Engineer: The target is a WWE domain-containing protein from Mucoraceae: MAAVQWIYANGSEWVSLDITAQQQIEQLWSNNVSAWINCRTFPGGAYVDFDTMQIRFNNYGYTFARRFSN

The starting design is a 94-residue minibinder: SSEKEAERKKRIDNLVPELEPLVARLKELEKSGASEKEIRRAKRKILNQVQTFRADNGLKPPKMTTSEFADAMEKGGIKELVKELEAEMKAAAQ

Computed backbone of the complex, before any changes:
Amino acid sequence: MAAVQWIYANGSEWVSLDITAQQQIEQLWSNNVSAWINCRTFPGGAYVDFDTMQIRFNNYGYTFARRFSN
Amino acid sequence: SSEKEAERKKRIDNLVPELEPLVARLKELEKSGASEKEIRRAKRKILNQVQTFRADNGLKPPKMTTSEFADAMEKGGIKELVKELEAEMKAAAQ
């Protein structure tokens, strides 16, 4: 069974989000809801926006994606 | 390097059959008058599929909204996407 992994673009690199972020984003994805999350990667909170597939933090948009890891 | 070129083409060719059903599903939902929520969910799946492919191949994310991308794919944009990906992957290999 392939595990779900949430990644975001940090400059030219795609990086795995911390586990707390991934759990929150997976729940939002399942509920079809954009909302604020709290995680180590984005201290102070970030907005997960599924209409643009971006995580908005400190006025920056970080593209993110859901993939299956082997 | 013709071996590397064939491998890049194979990866792109494998993406097309993953995208076609997602685009077809979106068209079906729009024709059937599905809810806005279901249509938005279908659109995000299309963009997500391409973003994961780009991530897996070291490419930068596309600069389009979910709706802009889905609209492009519905208008036959898969062929243009394939051409773009081929060029980008070839350039990234240098």

Where do they meet?

Analyst: The binder's second helix lies across the target's Trp29, Asn32, Met53 and Arg66. The following loop reaches target Trp14, and the third helix meets target Asp51. Every structure and binding effect here is a computed prediction, not a measurement.

Engineer: Each step changes binder residues in the parent sequence, the best design so far. What about lysine in place of Arg44, which packs against target Trp29, Asn32 and Phe50 and hydrogen-bonds to Asn32?

Analyst: It is predicted to bind better and is carried forward. Lysine keeps the aromatic packing and the Asn32 bond, and adds a hydrogen bond to the target's Trp29 backbone. Its compact charged tip may fit better there, although two packing contacts disappear elsewhere.

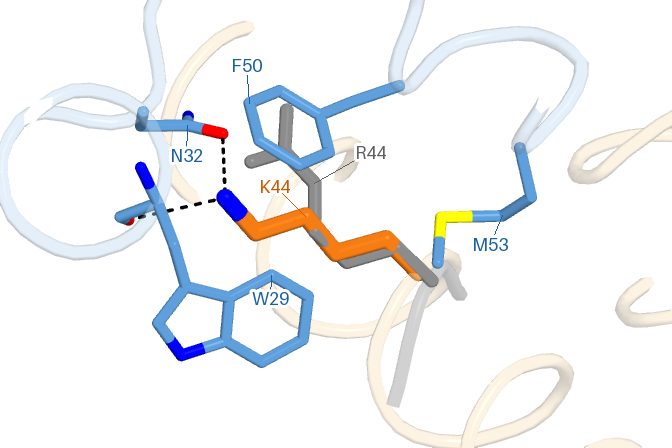
Lysine in place of Arg44 near target Trp29, Asn32 and Phe50, with the old side chain gray, the new orange and target residues blue. In every panel, a dashed line is a polar contact in that particular model; the text goes by what most predictions agree on, which may be fewer bonds.

Engineer: Next come tryptophan in place of Gln51, which bonds to the target's Phe64 backbone, and leucine in place of Ala55, which rests on target Trp14.

Analyst: The pair is predicted to impair binding, and the parent stays. No reliable arrangement emerges, so crowding by the larger side chains is only a guess.

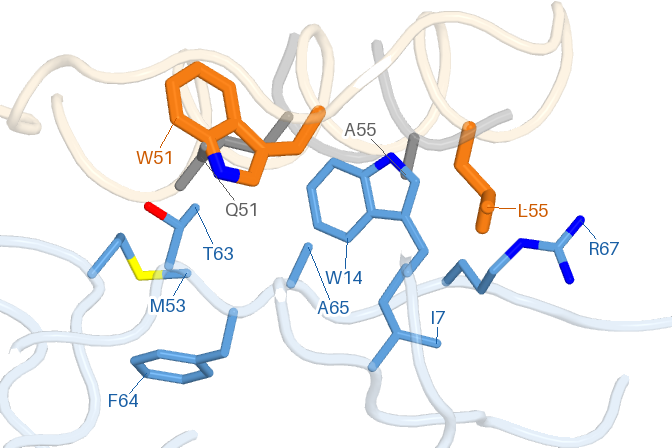
Tryptophan at 51 and leucine at 55, near target Trp14 and Phe64.

Engineer: Take glutamine in place of Lys37, tyrosine in place of Asn48 and aspartate in place of Gln51. Lys37 contacts target Asn32, and Gln51 the Phe64 backbone. Asn48 packs against target Trp29, Met53 and Arg66, bonding to Arg66's backbone.

Analyst: This is predicted to bind far worse, with the binder's position uncertain. Losing two amides that bond to the target's backbone could explain it.

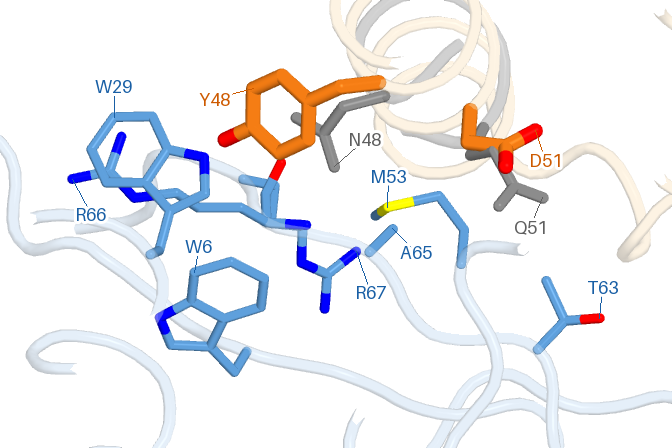
Tyrosine at 48 and aspartate at 51, near target Trp29, Met53 and Arg66.

Engineer: And tyrosine in place of Thr52, tryptophan in place of Ala55 and tyrosine in place of Thr66? These touch the target's Arg67, Trp14 and Phe50–Asp51 backbone, respectively.

Analyst: Predicted binding is much worse, and the complex cannot be placed reliably. Three large rings may be more than this surface accommodates.

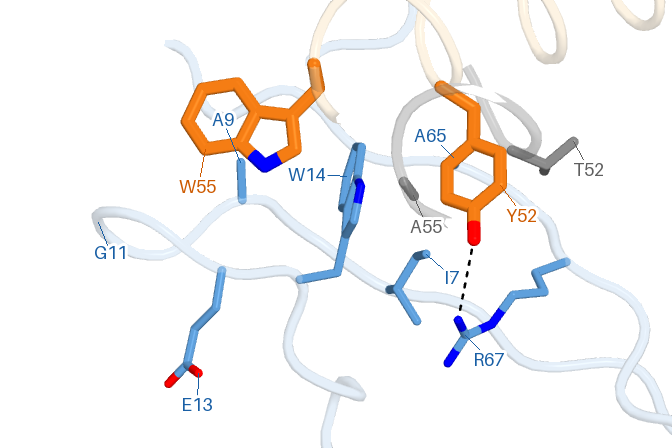
Tyrosine at 52 and tryptophan at 55, near target Trp14 and Arg67.

Engineer: Consider histidine in place of Lys44, glutamate in place of Lys45 and valine in place of Asn48. All three old residues touch target Trp29.

Analyst: The trio is predicted to impair binding greatly, leaving no trustworthy structure. Histidine lacks lysine's reach and valine's side chain cannot hydrogen-bond, so the backbone bonds from 44 and 48 may both be lost.

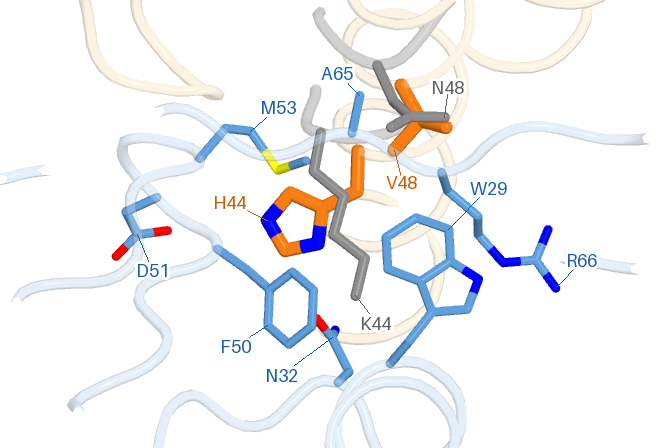
Histidine at 44 and valine at 48, near target Trp29, Phe50 and Arg66.

Engineer: How about glutamate in place of Asn48 and valine in place of Thr66, which bond to the target's backbone at Arg66 and Phe50–Asp51?

Analyst: That is predicted to bind far worse, and its docking is unresolved. Neither new side chain normally donates a hydrogen bond, which may matter.

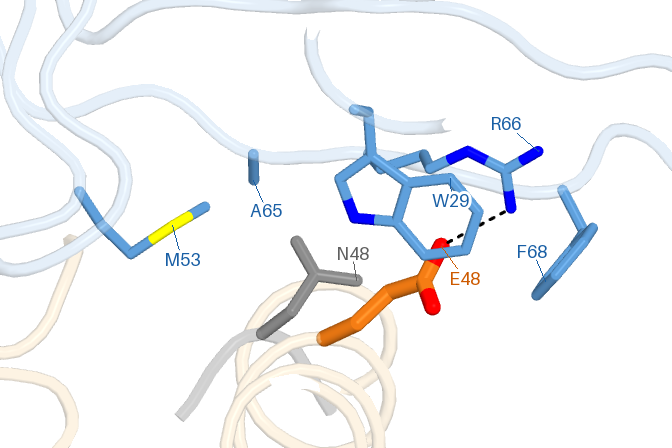
Glutamate in place of Asn48, near target Trp29, Met53 and Arg66.

Engineer: What of glutamate in place of Arg41, which leans on target Asn32, plus glycine in place of Ala55, against target Trp14?

Analyst: Together they are predicted to bind worse. Glutamate only grazes target Ser30 and Asn32, and glycine hardly reaches Trp14. Either loss of packing could be responsible.

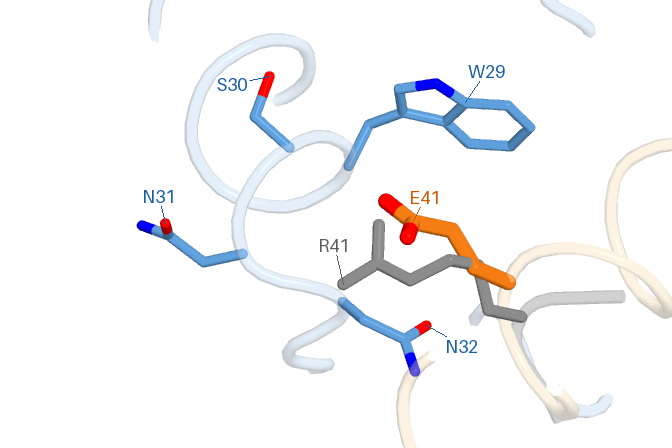
Glutamate in place of Arg41, near target Ser30 and Asn32.

Engineer: And glycine in place of Ala55 alone, at that Trp14 contact?

Analyst: Predicted binding is about unchanged, so the parent stays. Glycine makes little contact, but binder Asp56 gains a hydrogen bond to target Trp14, perhaps compensating. This points to glutamate at 41 as the previous step's main problem.

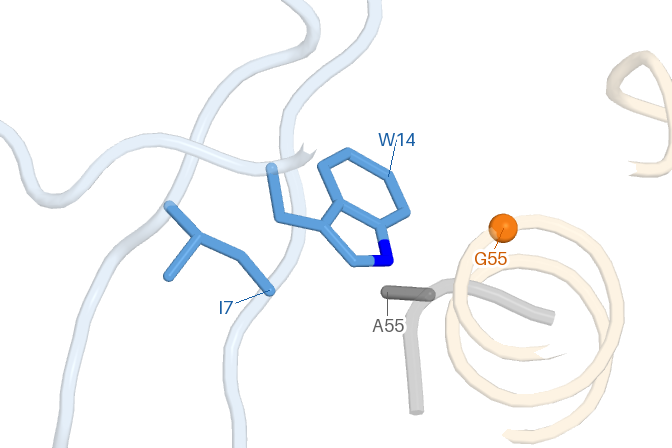
Glycine in place of Ala55, near target Ile7 and Trp14.

Engineer: Now tyrosine in place of Arg40, which in this parent only brushes target Asp51, and valine in place of Asn48, the partner of target Arg66's backbone.

Analyst: This is predicted to impair binding severely, with no dependable placement. Since Arg40 makes so little contact, suspicion falls on losing Asn48, though the step doesn't isolate it.

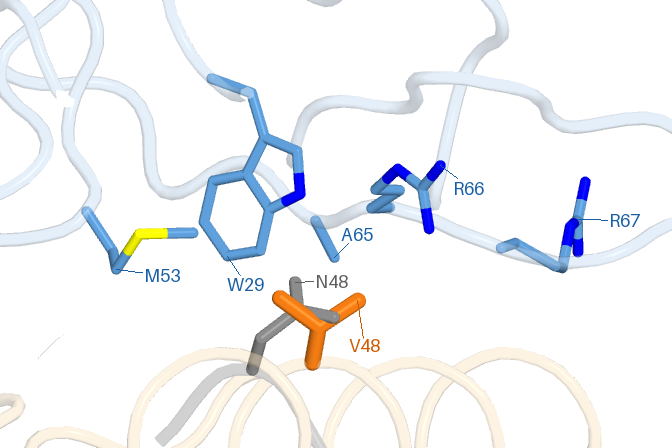
Valine in place of Asn48, near target Trp29, Met53 and Arg66.

Engineer: What does isoleucine in place of Lys45 do? The lysine lies against target Trp29.

Analyst: It is predicted to bind about as well and isn't kept. Isoleucine packs on the same ring, suggesting that this contact needs hydrocarbon surface more than charge.

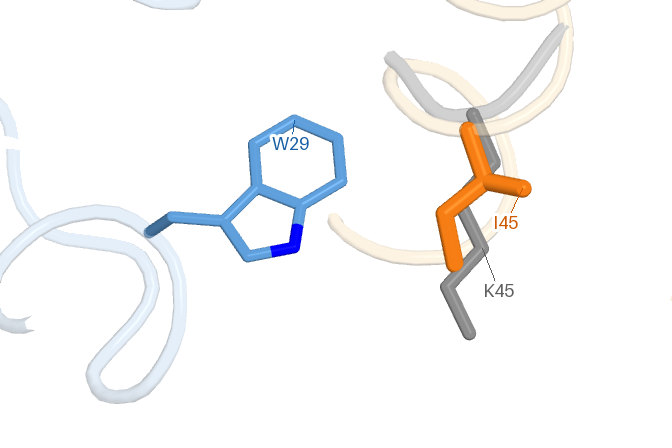
Isoleucine in place of Lys45, beside target Trp29.

Engineer: Next are aspartate in place of Lys37, which packs on target Asn32 and bonds to it through backbone, and asparagine in place of Arg54, which skims target Trp14.

Analyst: The pair is predicted to improve binding and joins the parent sequence. Aspartate's side chain hydrogen-bonds to Asn32, while the asparagine still only skims Trp14. A carboxylate suits an amide partner, but the new bond cannot take sole credit.

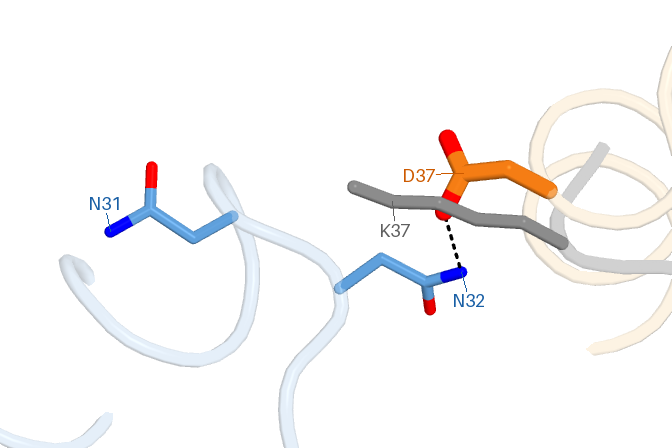
Aspartate in place of Lys37, near target Asn31 and Asn32.

Engineer: What about alanine in place of Thr66? The threonine packs on target Asp51 and bonds to its backbone through both side chain and main chain.

Analyst: It is predicted to bind worse and is set aside. Only the main-chain bond survives, so the missing hydroxyl and packing probably account for the loss.

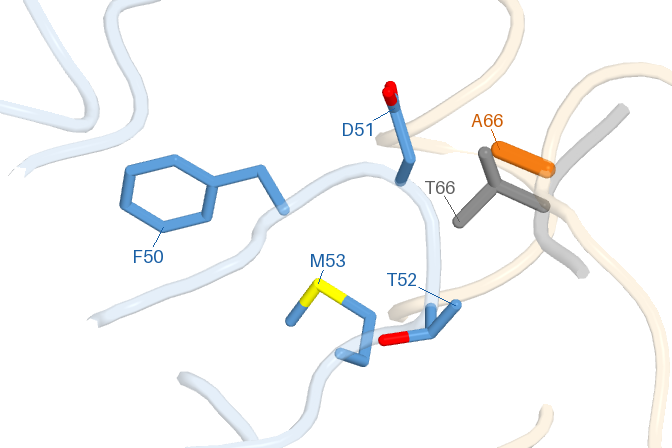
Alanine in place of Thr66, near target Phe50 and Asp51.

Engineer: Suppose alanine in place of Thr66, at target Asp51, comes with leucine in place of Val50 and glutamate in place of Lys63, two residues without steady target contacts.

Analyst: That combination is predicted to bind better, and all three carry forward. Alanine again keeps only the main-chain bond, leucine stays off the target, and glutamate brushes target Gln54. Binder Gln51 regains packing on target Thr63, and binder Lys60 meets target Gly11 and Ser12. The two added changes apparently outweigh alanine's cost, perhaps by resettling the loop.

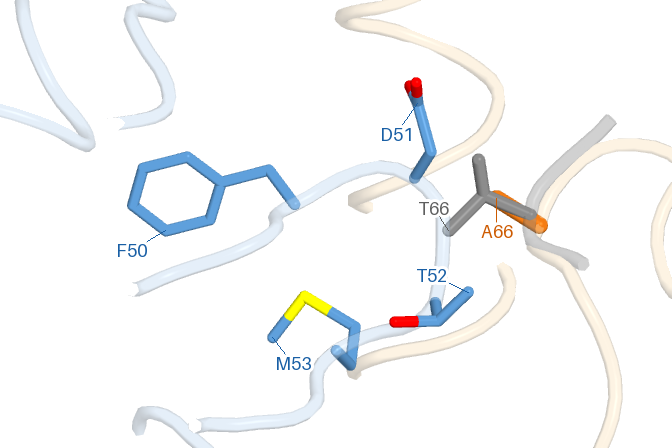
Alanine in place of Thr66, near target Asp51 and Thr52.

Engineer: Then methionine in place of Lys45, alanine in place of Thr52 and lysine in place of Ala92? Lys45 touches target Trp29, Thr52 touches target Arg67, and Ala92 has no lasting contact.

Analyst: These are predicted to improve binding and become part of the parent. Methionine packs on Trp29, alanine lightly touches target Ala65, Arg66 and Arg67, and lysine stays clear. Binder Asp37 adds a backbone bond with target Asn32, and binder Leu47 reaches target Thr52. A smaller residue at 52 may let the helix settle, though the contributions can't be separated.

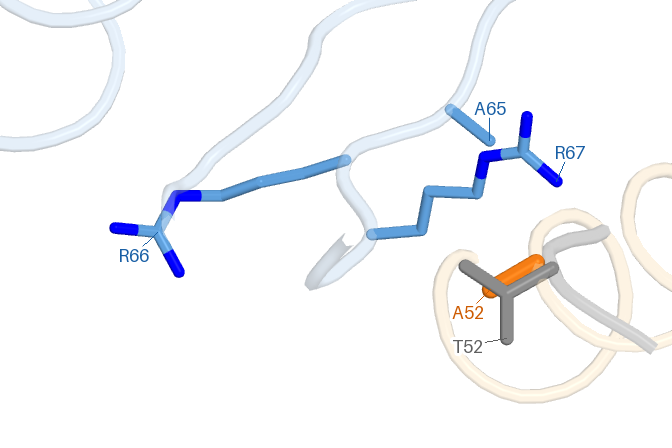
Alanine in place of Thr52, near target Ala65, Arg66 and Arg67.

Engineer: Take tryptophan in place of Arg41, methionine in place of Ala55 and glycine in place of Pro61. Arg41 now bonds to target Ser30's backbone, Ala55 touches target Ile7 and Trp14, and Pro61 touches target Ala9, Trp14 and Thr63.

Analyst: The result is predicted to bind far worse. Tryptophan and methionine touch more target residues, but the Ser30 bond goes, glycine holds no steady contact, and binder Leu59 loses its backbone bond to target Trp14. Extra packing seemingly cannot make up for a loosened loop and lost bonds.

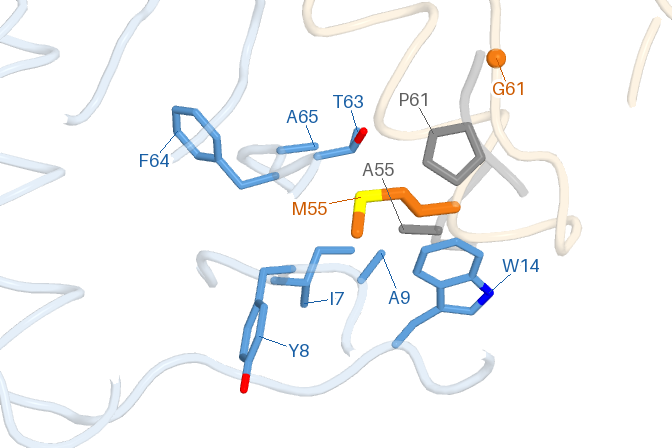
Methionine at 55 and glycine at 61, near target Ile7, Ala9 and Trp14.

Engineer: How about methionine in place of Arg41, lysine in place of Ala55 and proline in place of Leu59? Arg41 bonds to target Ser30, and the other two contact target Trp14.

Analyst: Predicted binding is much worse, and the binder's location is unclear. Methionine cannot reproduce arginine's bond, while lysine and proline may crowd or distort the region facing Trp14.

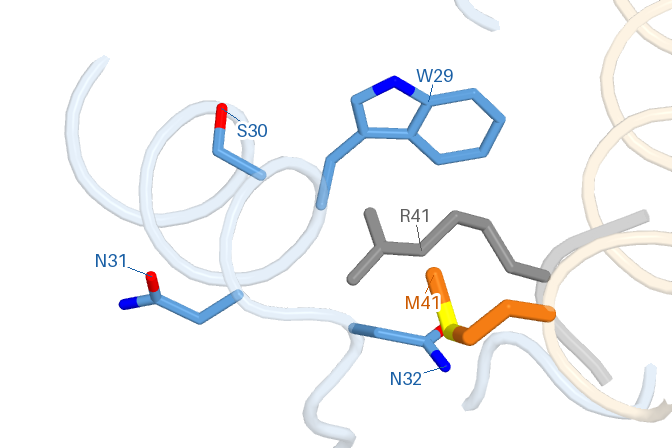
Methionine in place of Arg41, laid onto the parent's pose near target Ser30 and Asn32.

Engineer: And arginine in place of Lys27, a first-helix residue with no steady target contact?

Analyst: It is predicted to impair binding greatly. The arginine stays off the target too, yet binder Arg41 and Ala66 lose their hydrogen bonds, and binder Arg40 picks up packing. The contacts don't explain why so mild a change shifts the interface.

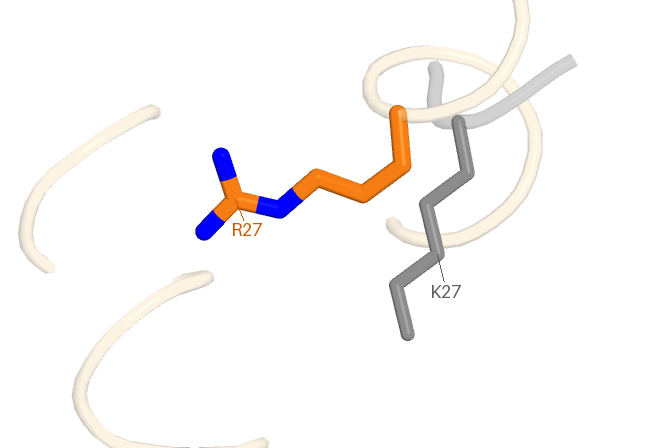
Arginine in place of Lys27, with the old binder laid onto the new pose and no target residue close enough to draw.

Engineer: Consider tyrosine in place of Asp37, tyrosine in place of Asn48 and phenylalanine in place of Gly58. The first two bond to target Asn32 and Arg66, and the glycine grazes target Ser12 and Trp14.

Analyst: This is predicted to bind far worse, without a credible arrangement. Bulky rings may disrupt both polar anchors and strain the loop.

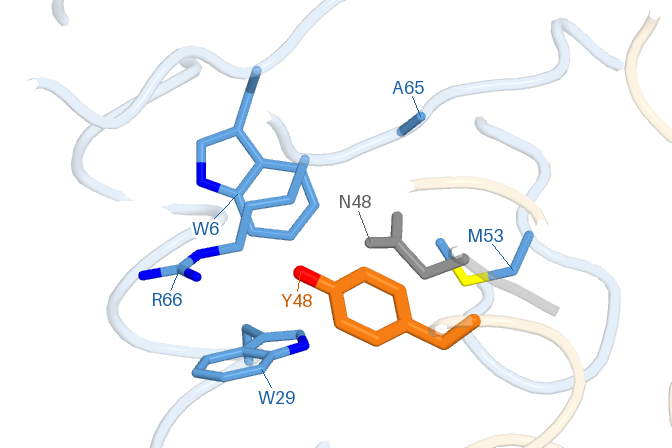
Tyrosine in place of Asn48, near target Trp29, Met53 and Arg66.

Engineer: What about alanine in place of Ser32, which has no regular target contact, and serine in place of Thr65, which brushes target Asp51 and Thr52?

Analyst: Predicted binding stays about the same, and neither is kept. The contacts are unchanged, as suits modest changes at the margins.

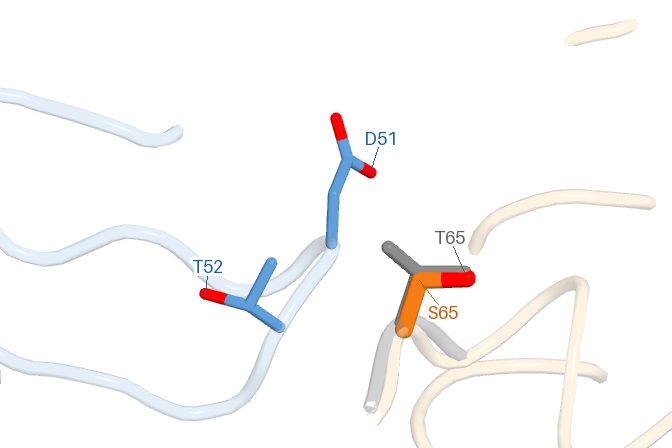
Serine in place of Thr65, near target Asp51 and Thr52.

Engineer: Which design comes out best?

Analyst: The current parent, which has a confidently modelled interface and is predicted to bind far better than the start. It carries Asp37, Lys44, Met45, Leu50, Ala52, Asn54, Glu63, Ala66 and Lys92: SSEKEAERKKRIDNLVPELEPLVARLKELEKSGASEDEIRRAKKMILNQLQAFNADNGLKPPEMTASEFADAMEKGGIKELVKELEAEMKAKAQ

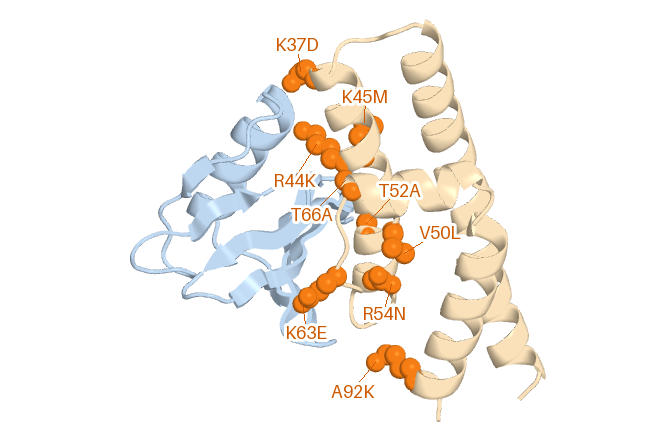
The final complex, with the target pale blue, the binder pale orange and side chains that differ from the start as orange spheres.

Engineer: So what does this target want from a binder?

Analyst: The predictions favor hydrogen bonds to the target's backbone, surrounded by close packing. Binder Arg41, Lys44 and Asn48 supply donors for target Ser30, Trp29 and Arg66. Every variant replacing Asn48 is predicted to bind far worse, although none changes it alone. Binder Asp37 bonds to target Asn32, and Asp56 forms a salt bridge with target Arg67.

Binder positions 45 and 47 offer hydrocarbon surface to target Trp29 and Met53. Small residues suit 52 and 55, with Leu59's backbone and Pro61's ring holding the loop against target Trp14. Position 66 keeps a main-chain bond to target Asp51, and threonine is favored over alanine there when nothing else changes.

The predictions argue against glutamate at 41, arginine at 27, and combinations that add bulk at 55 or trade polar anchors for large rings.